The target is a GyrI-like domain-containing protein from Micrococcales.

Target sequence: MHVELVELVQQPLLTIRAAVPVGALGEFLPAAFDELAATLAEAGIPATGPFLAWYHARPGASTDVSAAVPVPDGTSLDVGRATTTSIPGGRALVTTHRGAYACLPHVWMRLEDERGARGLVARGDLVEEYVSDPAPDGDPAAAETRLVLPVHVP

Starting minibinder: MRFFRRRPRNPRVIAQLFERFEEVKADARRRGDTKYELFDEFNREAEEVLRAAARREGTPPNYDDLADVNAIVYVALQDYRR

Computed backbone of the complex, before any changes:
Amino acid sequence: MHVELVELVQQPLLTIRAAVPVGALGEFLPAAFDELAATLAEAGIPATGPFLAWYHARPGASTDVSAAVPVPDGTSLDVGRATTTSIPGGRALVTTHRGAYACLPHVWMRLEDERGARGLVARGDLVEEYVSDPAPDGDPAAAETRLVLPVHVP
Amino acid sequence: MRFFRRRPRNPRVIAQLFERFEEVKADARRRGDTKYELFDEFNREAEEVLRAAARREGTPPNYDDLADVNAIVYVALQDYRR
């Protein structure tokens, strides 16, 4: 597993935030992503990056998560349950995983252990960026996901 | 953004997966396994659960059910002592 420490910039997002049972994330996220895409299309605003899940704390039985999509600087929308916000910049440990989404918990456990081994303090949130998603009839193992673990560096 | 859940949830398979997780977790605690060894063993046994159900129903194995269960397993393992 290749893990990099990177500097991220603050990023504007269009988001839908909810408290979601962790076993229901697989239903919540795609529906929310479709709603975000429709909202952007109606407003004539381009996405500027991949869809992502922003977990505002470590996932629990009830998980505080935003489905999100990056948007251009200065975008301001408040439509239905979609609203613009920003994810803070700063240092993060990042790794990219190619494989089925069922494997992501293993990768998160390794990334968290790497944070601990480096003596870095977690910011408290987690980000999954869905860099590529296979077509419906494609190979699920071809999914590419970027995992972002924000940290504080002394 | 199309793969999260594409197939209907199978409640019997999900219940079998949770039962198997509790058994594997108990065995792992007795052996002093790491969380990685526990997760790998659970997923090997989960594969068997999915394939057995697929054979009975004449359908492909439903890996969407495993993905849902593995999200819950991730939460359960956050406090697991290695």

All structures and shifts in binding described here were computed, and none was checked by measurement.

## Candidate 1

With binder arginine 6 changed to histidine, asparagine 70 to phenylalanine and glutamine 78 to glutamate, predicted affinity fell sharply below that of the starting design, the initial reference. Arg6 in the N-terminal loop had hydrogen-bonded to the backbone of target Pro134, while Asn70 and Gln78 in helix 3 bonded to the target's Ala102 backbone and Arg58, respectively. Phenylalanine cannot replace such a bond, but the complex could not be modelled reliably, and no single change could be blamed.

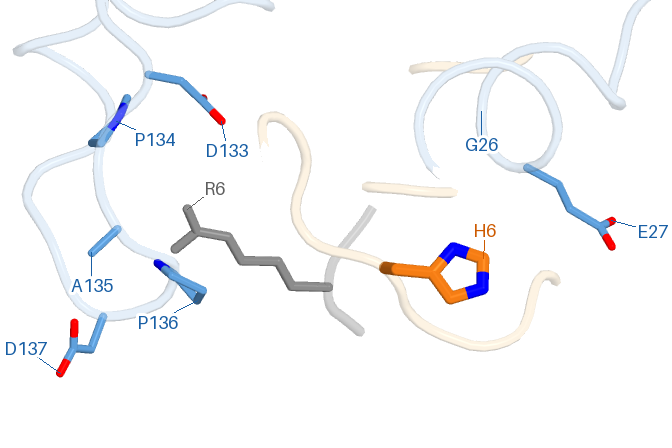
Arginine 6 to histidine near target Asp133, Pro134 and Pro136, with the old side chain gray, the new one orange and target residues blue. Throughout, dashed lines are the polar contacts of just the one model drawn; a bond that most other predictions lack is treated as absent in the text.

## Candidate 2

Changing phenylalanine 4 to tryptophan, tyrosine 74 to leucine and valine 75 to phenylalanine likely made a much looser binder than the reference. Loop residue Phe4 had rested against the target's Leu29, Pro30, Phe33 and Tyr130. In helix 3, Tyr74 met target Pro105, Trp108 and Met109, and Val75 met Val22, Pro59 and Gly60. No dependable pose emerged, perhaps because the resized side chains no longer fitted these largely nonpolar surfaces.

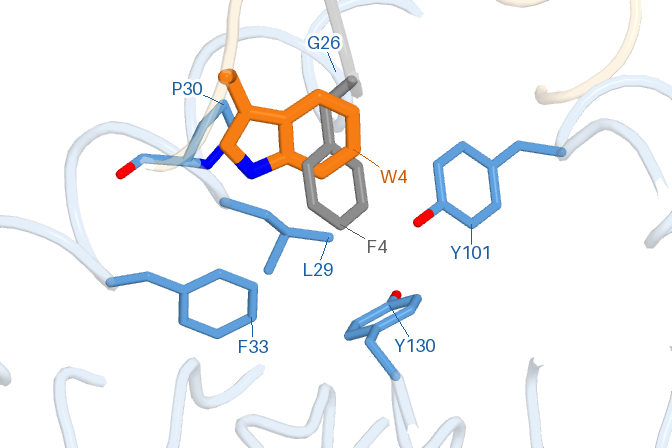
Phenylalanine 4 to tryptophan, overlaid on the earlier pose, near target Leu29, Pro30, Phe33 and Tyr130.

## Candidate 3

Valine 75 to glutamine, on its own, was predicted to finish far behind the reference. The model gave no trustworthy placement. A longer, polar side chain probably suited the target's Val22, Pro59 and Gly60 less well than compact valine did.

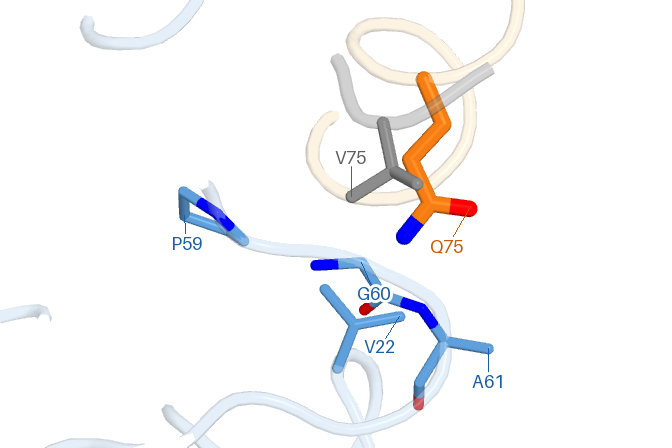
Valine 75 to glutamine beside target Val22, Pro59 and Gly60.

## Candidate 4

For arginine 2 to lysine, asparagine 70 to lysine and alanine 71 to glycine, the computed call was strongly unfavorable. Loop residue Arg2 had bonded through its backbone to target Asp133, and Ala71 in helix 3 only grazed target Val22 and Pro105. The new pose was uncertain. Losing Asn70's bond or loosening the helix with glycine could each have contributed.

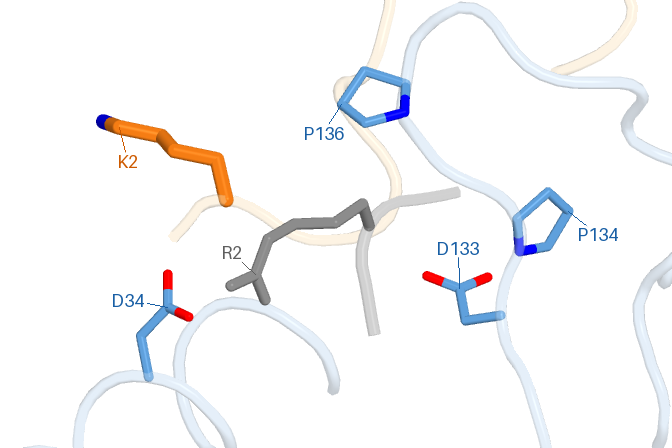
Arginine 2 to lysine, overlaid on the earlier pose, near target Asp133 and Pro134.

## Candidate 5

With methionine 1 changed to phenylalanine, alanine 67 to isoleucine and aspartate 68 to serine, modelled affinity dropped steeply. Met1, at the loop's tip, had lain against target Phe33 and Phe51. In helix 3, Ala67 met target Ala102, and Asp68 brushed Gly23 and Gly26. Isoleucine may have crowded that approach, but without a reliable pose the cause stayed open.

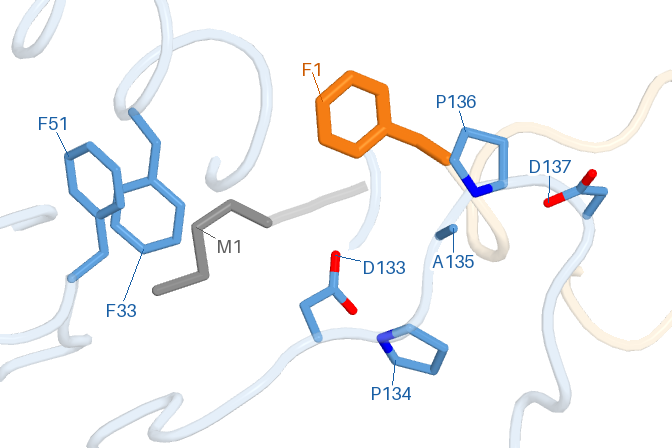
Methionine 1 to phenylalanine, overlaid on the earlier pose, near target Phe33 and Phe51.

## Candidate 6

Tyrosine 36 to glutamine, alanine 71 to lysine and aspartate 79 to leucine likely loosened binding greatly. Tyr36 in helix 2 had spread over the target's His106, Met109, Arg110 and Asp113, supplying both packing and hydrogen bonds, whereas glutamine only bonded to His106. Lys71 reached target Leu25, and position 79 in helix 3 had no lasting contact either way. The binder shifted, and Arg5 lost its backbone bond to target Gly26. The missing ring was a plausible cause, though not an isolated one.

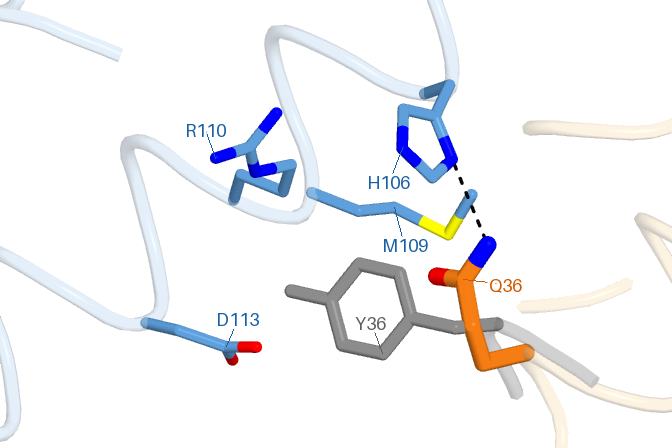
Tyrosine 36 to glutamine beside target His106, Met109, Arg110 and Asp113.

## Candidate 7

Lysine 35 to asparagine was expected to trail the reference by a wide margin. This helix 2 lysine had laid its chain against target Met109 and formed a salt bridge with Asp113. Short, neutral asparagine is poorly suited to either job, which may explain why no convincing complex was found.

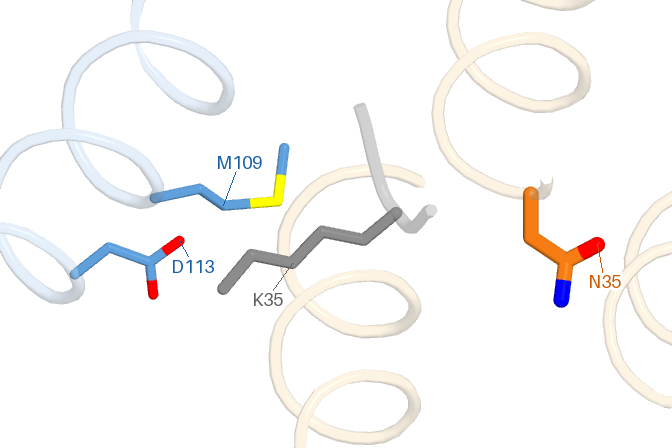
Lysine 35 to asparagine, overlaid on the earlier pose, near target Met109 and Asp113.

## Candidate 8

For phenylalanine 3 to tyrosine, the computed call was favorable, and this candidate became the reference. The loop phenylalanine had only skimmed target Tyr101 and Asp133, and tyrosine only skimmed Asp133, so local contacts did not explain the gain. Elsewhere, binder Phe4 reached target Phe51, Asp40 bonded to His106 and Leu66 met Ala102, while Arg5 lost its backbone bond to Gly26. The benefit may have been indirect.

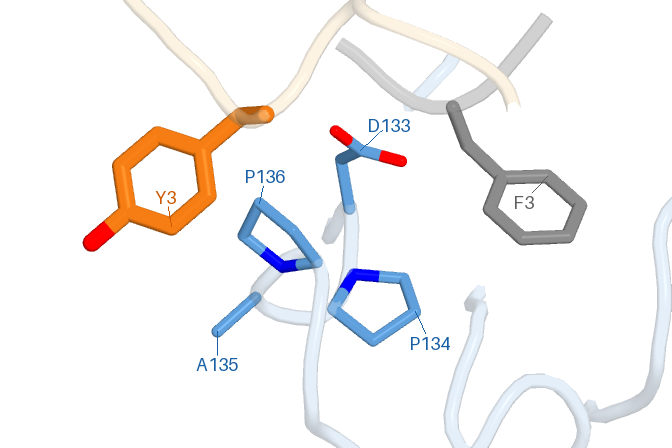
Phenylalanine 3 to tyrosine near target Asp133 and Pro134, with the old binder overlaid on the new pose.

## Candidate 9

With asparagine 43 changed to methionine, predicted affinity fell a long way. Asn43 in helix 2 had made no persistent target contact, and the variant could not be placed with confidence, so the contacts offered no explanation.

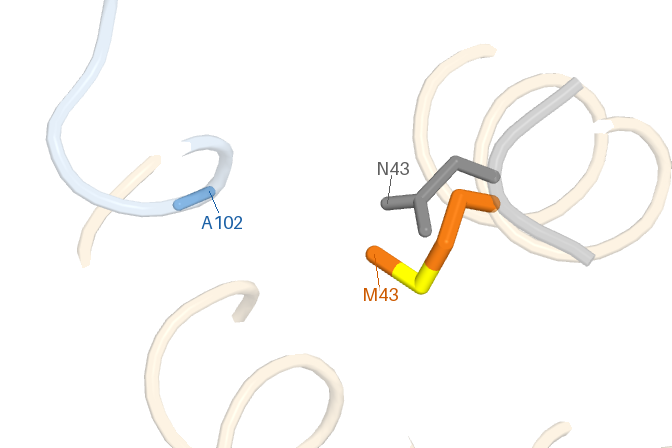
Asparagine 43 to methionine, overlaid on the earlier pose, near target Ala102.

## Candidate 10

Phenylalanine 4 to tyrosine likely made a looser binder than the reference. The loop phenylalanine had nestled against target Pro30, Phe33 and Phe51, whereas tyrosine lay against Tyr101 instead. A hydroxyl is costly to bury without a partner, which may have driven the ring out of the nonpolar patch.

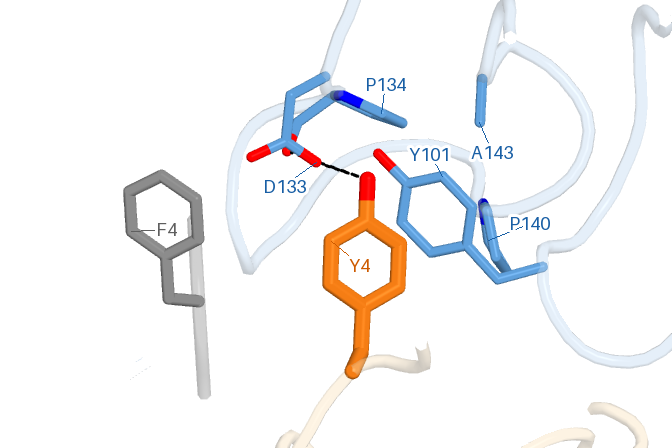
Phenylalanine 4 to tyrosine near target Tyr101 and Asp133, with the old binder overlaid on the new pose.

## Candidate 11

Methionine 1 to phenylalanine, arginine 2 to glycine and isoleucine 72 to glutamate were predicted to come out ahead, and all were carried into the new reference. The first two loop residues had been only grazing the target. In a shifted pose, Phe1 settled among the target's Tyr55, Pro59, Pro105, Trp108 and Leu126 and bonded through its backbone to Glu128. Gly2 made backbone bonds to target Tyr55 and Glu128. In helix 3, position 72 moved from target Gly23 to Val22.

Glycine's flexibility may have let the aromatic ring reach this hydrophobic pocket. No change was isolated, however, and Phe1 had also appeared in the poorly rated candidate 5, alongside Arg2.

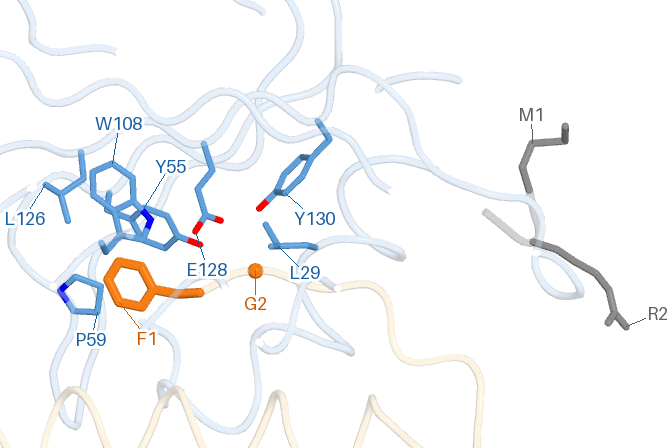
Methionine 1 to phenylalanine and arginine 2 to glycine near target Tyr55, Trp108, Leu126 and Glu128, with the old binder overlaid on the new pose.

## Candidate 12

For asparagine 43 to methionine, glutamate 45 to arginine and valine 75 to glutamine, the computed call was strongly unfavorable. Asn43 had by now gained a hydrogen bond to target His106, which methionine traded for contact with Cys103. Position 45, also in helix 2, stayed clear of the target, and Gln75 lost valine's contact with target Gly60. The pose moved, and new salt bridges to the target's Arg110 and Asp113 apparently did not compensate.

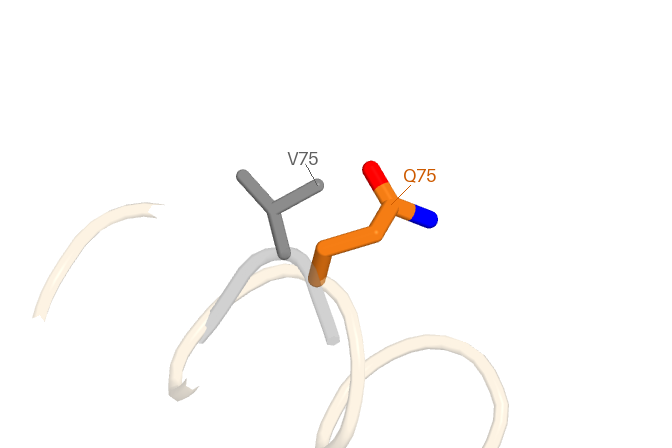
Valine 75 to glutamine, with the old binder overlaid on the new pose and no target residue close enough to draw.

## Candidate 13

With only asparagine 43 changed to methionine, modelled affinity fell, though less than in candidate 12. The bond to target His106 gave way to a glancing contact with Ala102, and the binder shifted, costing Gly2 its bond to target Tyr55. The lost His106 bond could not be the whole story, since methionine had also fared badly before that bond was present.

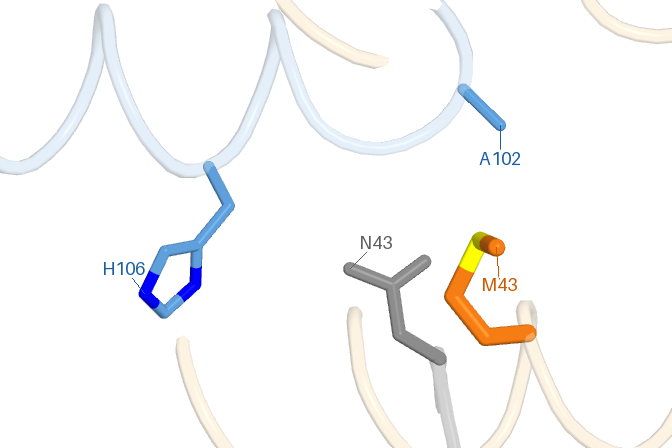
Asparagine 43 to methionine near target Ala102 and His106.

## Candidate 14

Leucine 66 to valine likely weakened binding. Both side chains sat against target Ala102 from helix 3, so the contacts did not account for the difference. Valine is shorter and less comfortable in a helix, and either could have mattered.

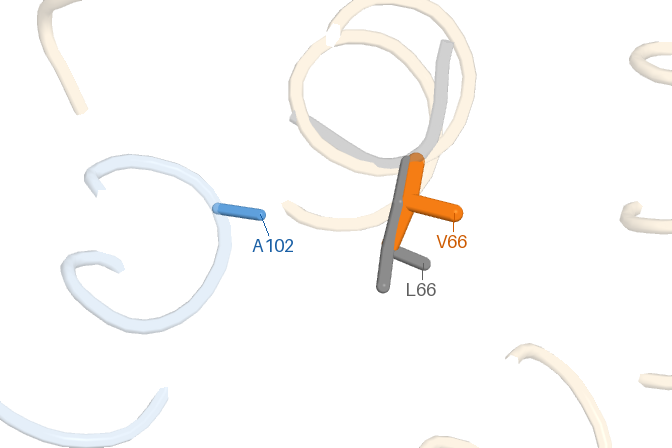
Leucine 66 to valine beside target Ala102.

## Candidate 15

Tyrosine 63 to isoleucine was expected to land far behind the reference. This helix 3 tyrosine had hardly reached target Ala102, while isoleucine pressed against both Ala102 and Pro140. However, binder Asp40 and Asn43 lost their hold on target His106, and Tyr74 left Arg58. The local gain seemed to come at the expense of how the helices sat.

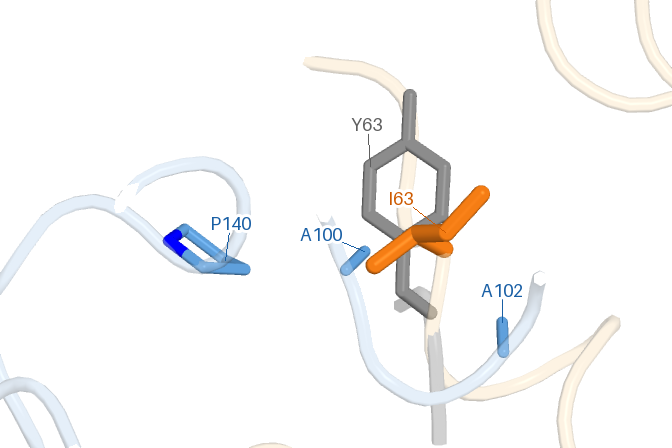
Tyrosine 63 to isoleucine near target Ala102 and Pro140.

## Candidate 16

For arginine 5 to glycine, the computed call was strongly unfavorable. Arg5 had tied the loop to the target through a backbone bond to Gly26 and a salt bridge with Glu27. Glycine kept neither, and binder Arg9 also let go of target Gly23 and Glu27. Removing the charge and adding flexibility probably unsettled this whole stretch.

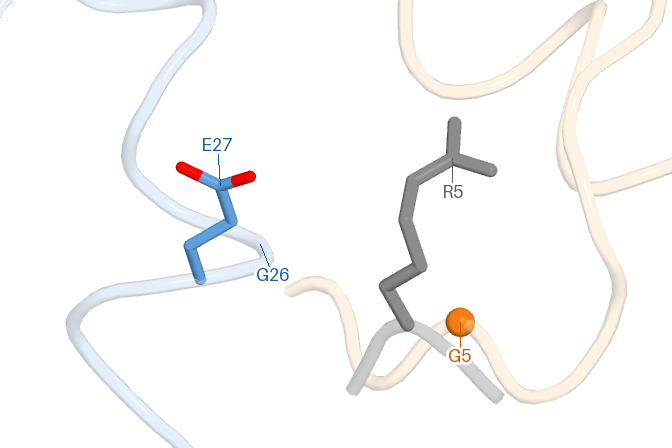
Arginine 5 to glycine beside target Gly26 and Glu27.

## Candidate 17

With arginine 6 changed to valine, tyrosine 36 to asparagine and glutamate 72 to aspartate, predicted affinity declined. Valine lost Arg6's salt bridge with target Asp133 and its contacts with Pro134 and Pro136. Asn36 bonded to target His106 and Asp113 but no longer covered Met109, and the shorter Asp72 only brushed target Val22 and Gly23. Any of these losses could have contributed.

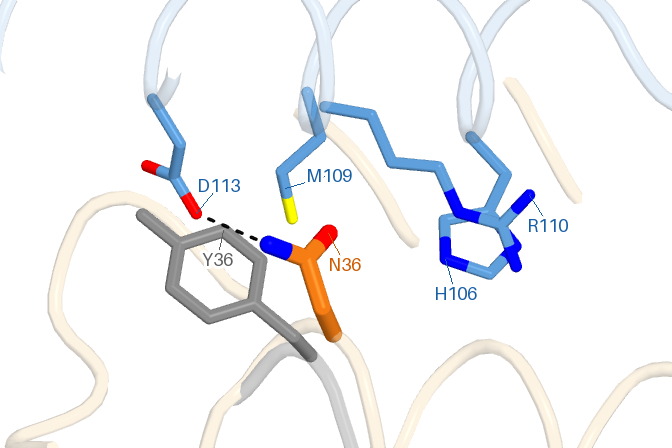
Tyrosine 36 to asparagine near target His106, Met109 and Asp113.

## Candidate 18

Aspartate 79 to glutamate likely left binding neither tighter nor looser, and the reference was kept. Neither side chain engaged the target from this helix 3 position, and the charge was unchanged, consistent with a neutral result.

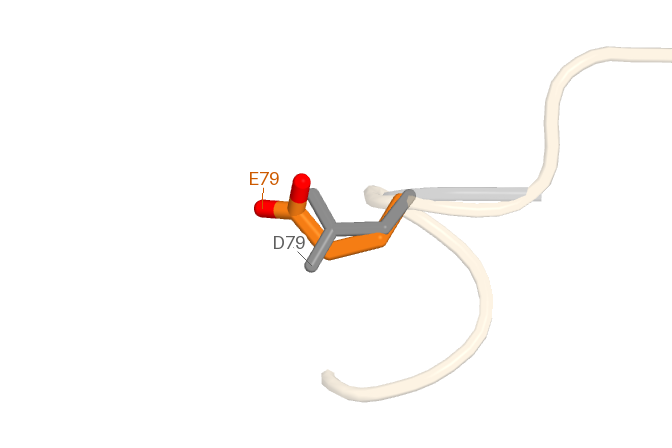
Aspartate 79 to glutamate, with no target residue close enough to draw.

## Candidate 19

Glycine 2 to serine, tyrosine 63 to arginine and valine 75 to isoleucine were predicted to fall well short of the reference, by a large margin. Gly2 had bonded to target Tyr55 and Glu128, where even a small side chain might obstruct. But Val75's fit against target Gly60 and the lightly engaged Tyr63 were altered too, and no credible pose remained to separate the effects.

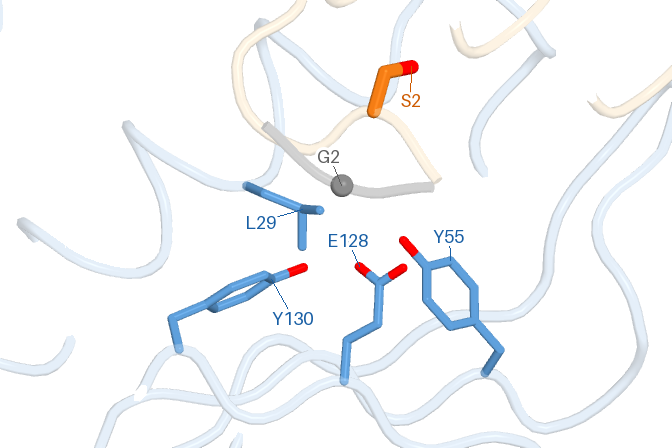
Glycine 2 to serine near target Tyr55 and Glu128.

## The final design and the target's preferences

The best design overall was candidate 11, carrying Phe1, Gly2, Tyr3 and Glu72. It had a confidently modelled interface and was predicted to bind far better than the start.

Final sequence: FGYFRRRPRNPRVIAQLFERFEEVKADARRRGDTKYELFDEFNREAEEVLRAAARREGTPPNYDDLADVNAEVYVALQDYRR

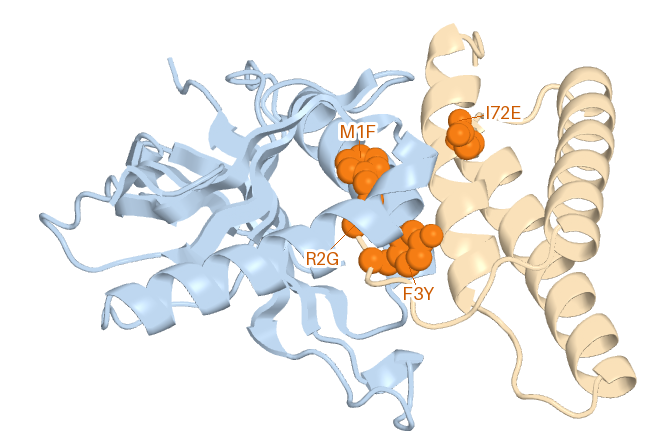
The final complex, with the target pale blue, the binder pale orange and side chains that differ from the start as orange spheres.

In the binder's loop, the predictions favored Phe1 in the pocket lined by target Tyr55, Trp108 and Leu126, followed by Gly2 bonding through its backbone, though these arrived together with Glu72. They preferred tyrosine at position 3 and phenylalanine at position 4, against target Leu29, Pro30 and Phe33. Arginines at 5, 6 and 9 complemented target Glu27 and Asp133, with the clearest evidence for Arg5.

In helix 2, the predictions favored a long, positive Lys35 and an aromatic Tyr36 near target Met109 and Asp113, with Phe39 alongside and a small, polar Asn43 by His106. In helix 3, they favored keeping Tyr63, Leu66 and a compact, nonpolar Val75. Asn70, Tyr74 and Gln78 also held the interface, but were never changed alone.

The predictions argued against shortening Lys35 or Leu66, stripping Arg5 of its side chain, adding polarity at 4 or 75, and placing methionine at 43 or isoleucine at 63, even where a replacement made a new contact of its own.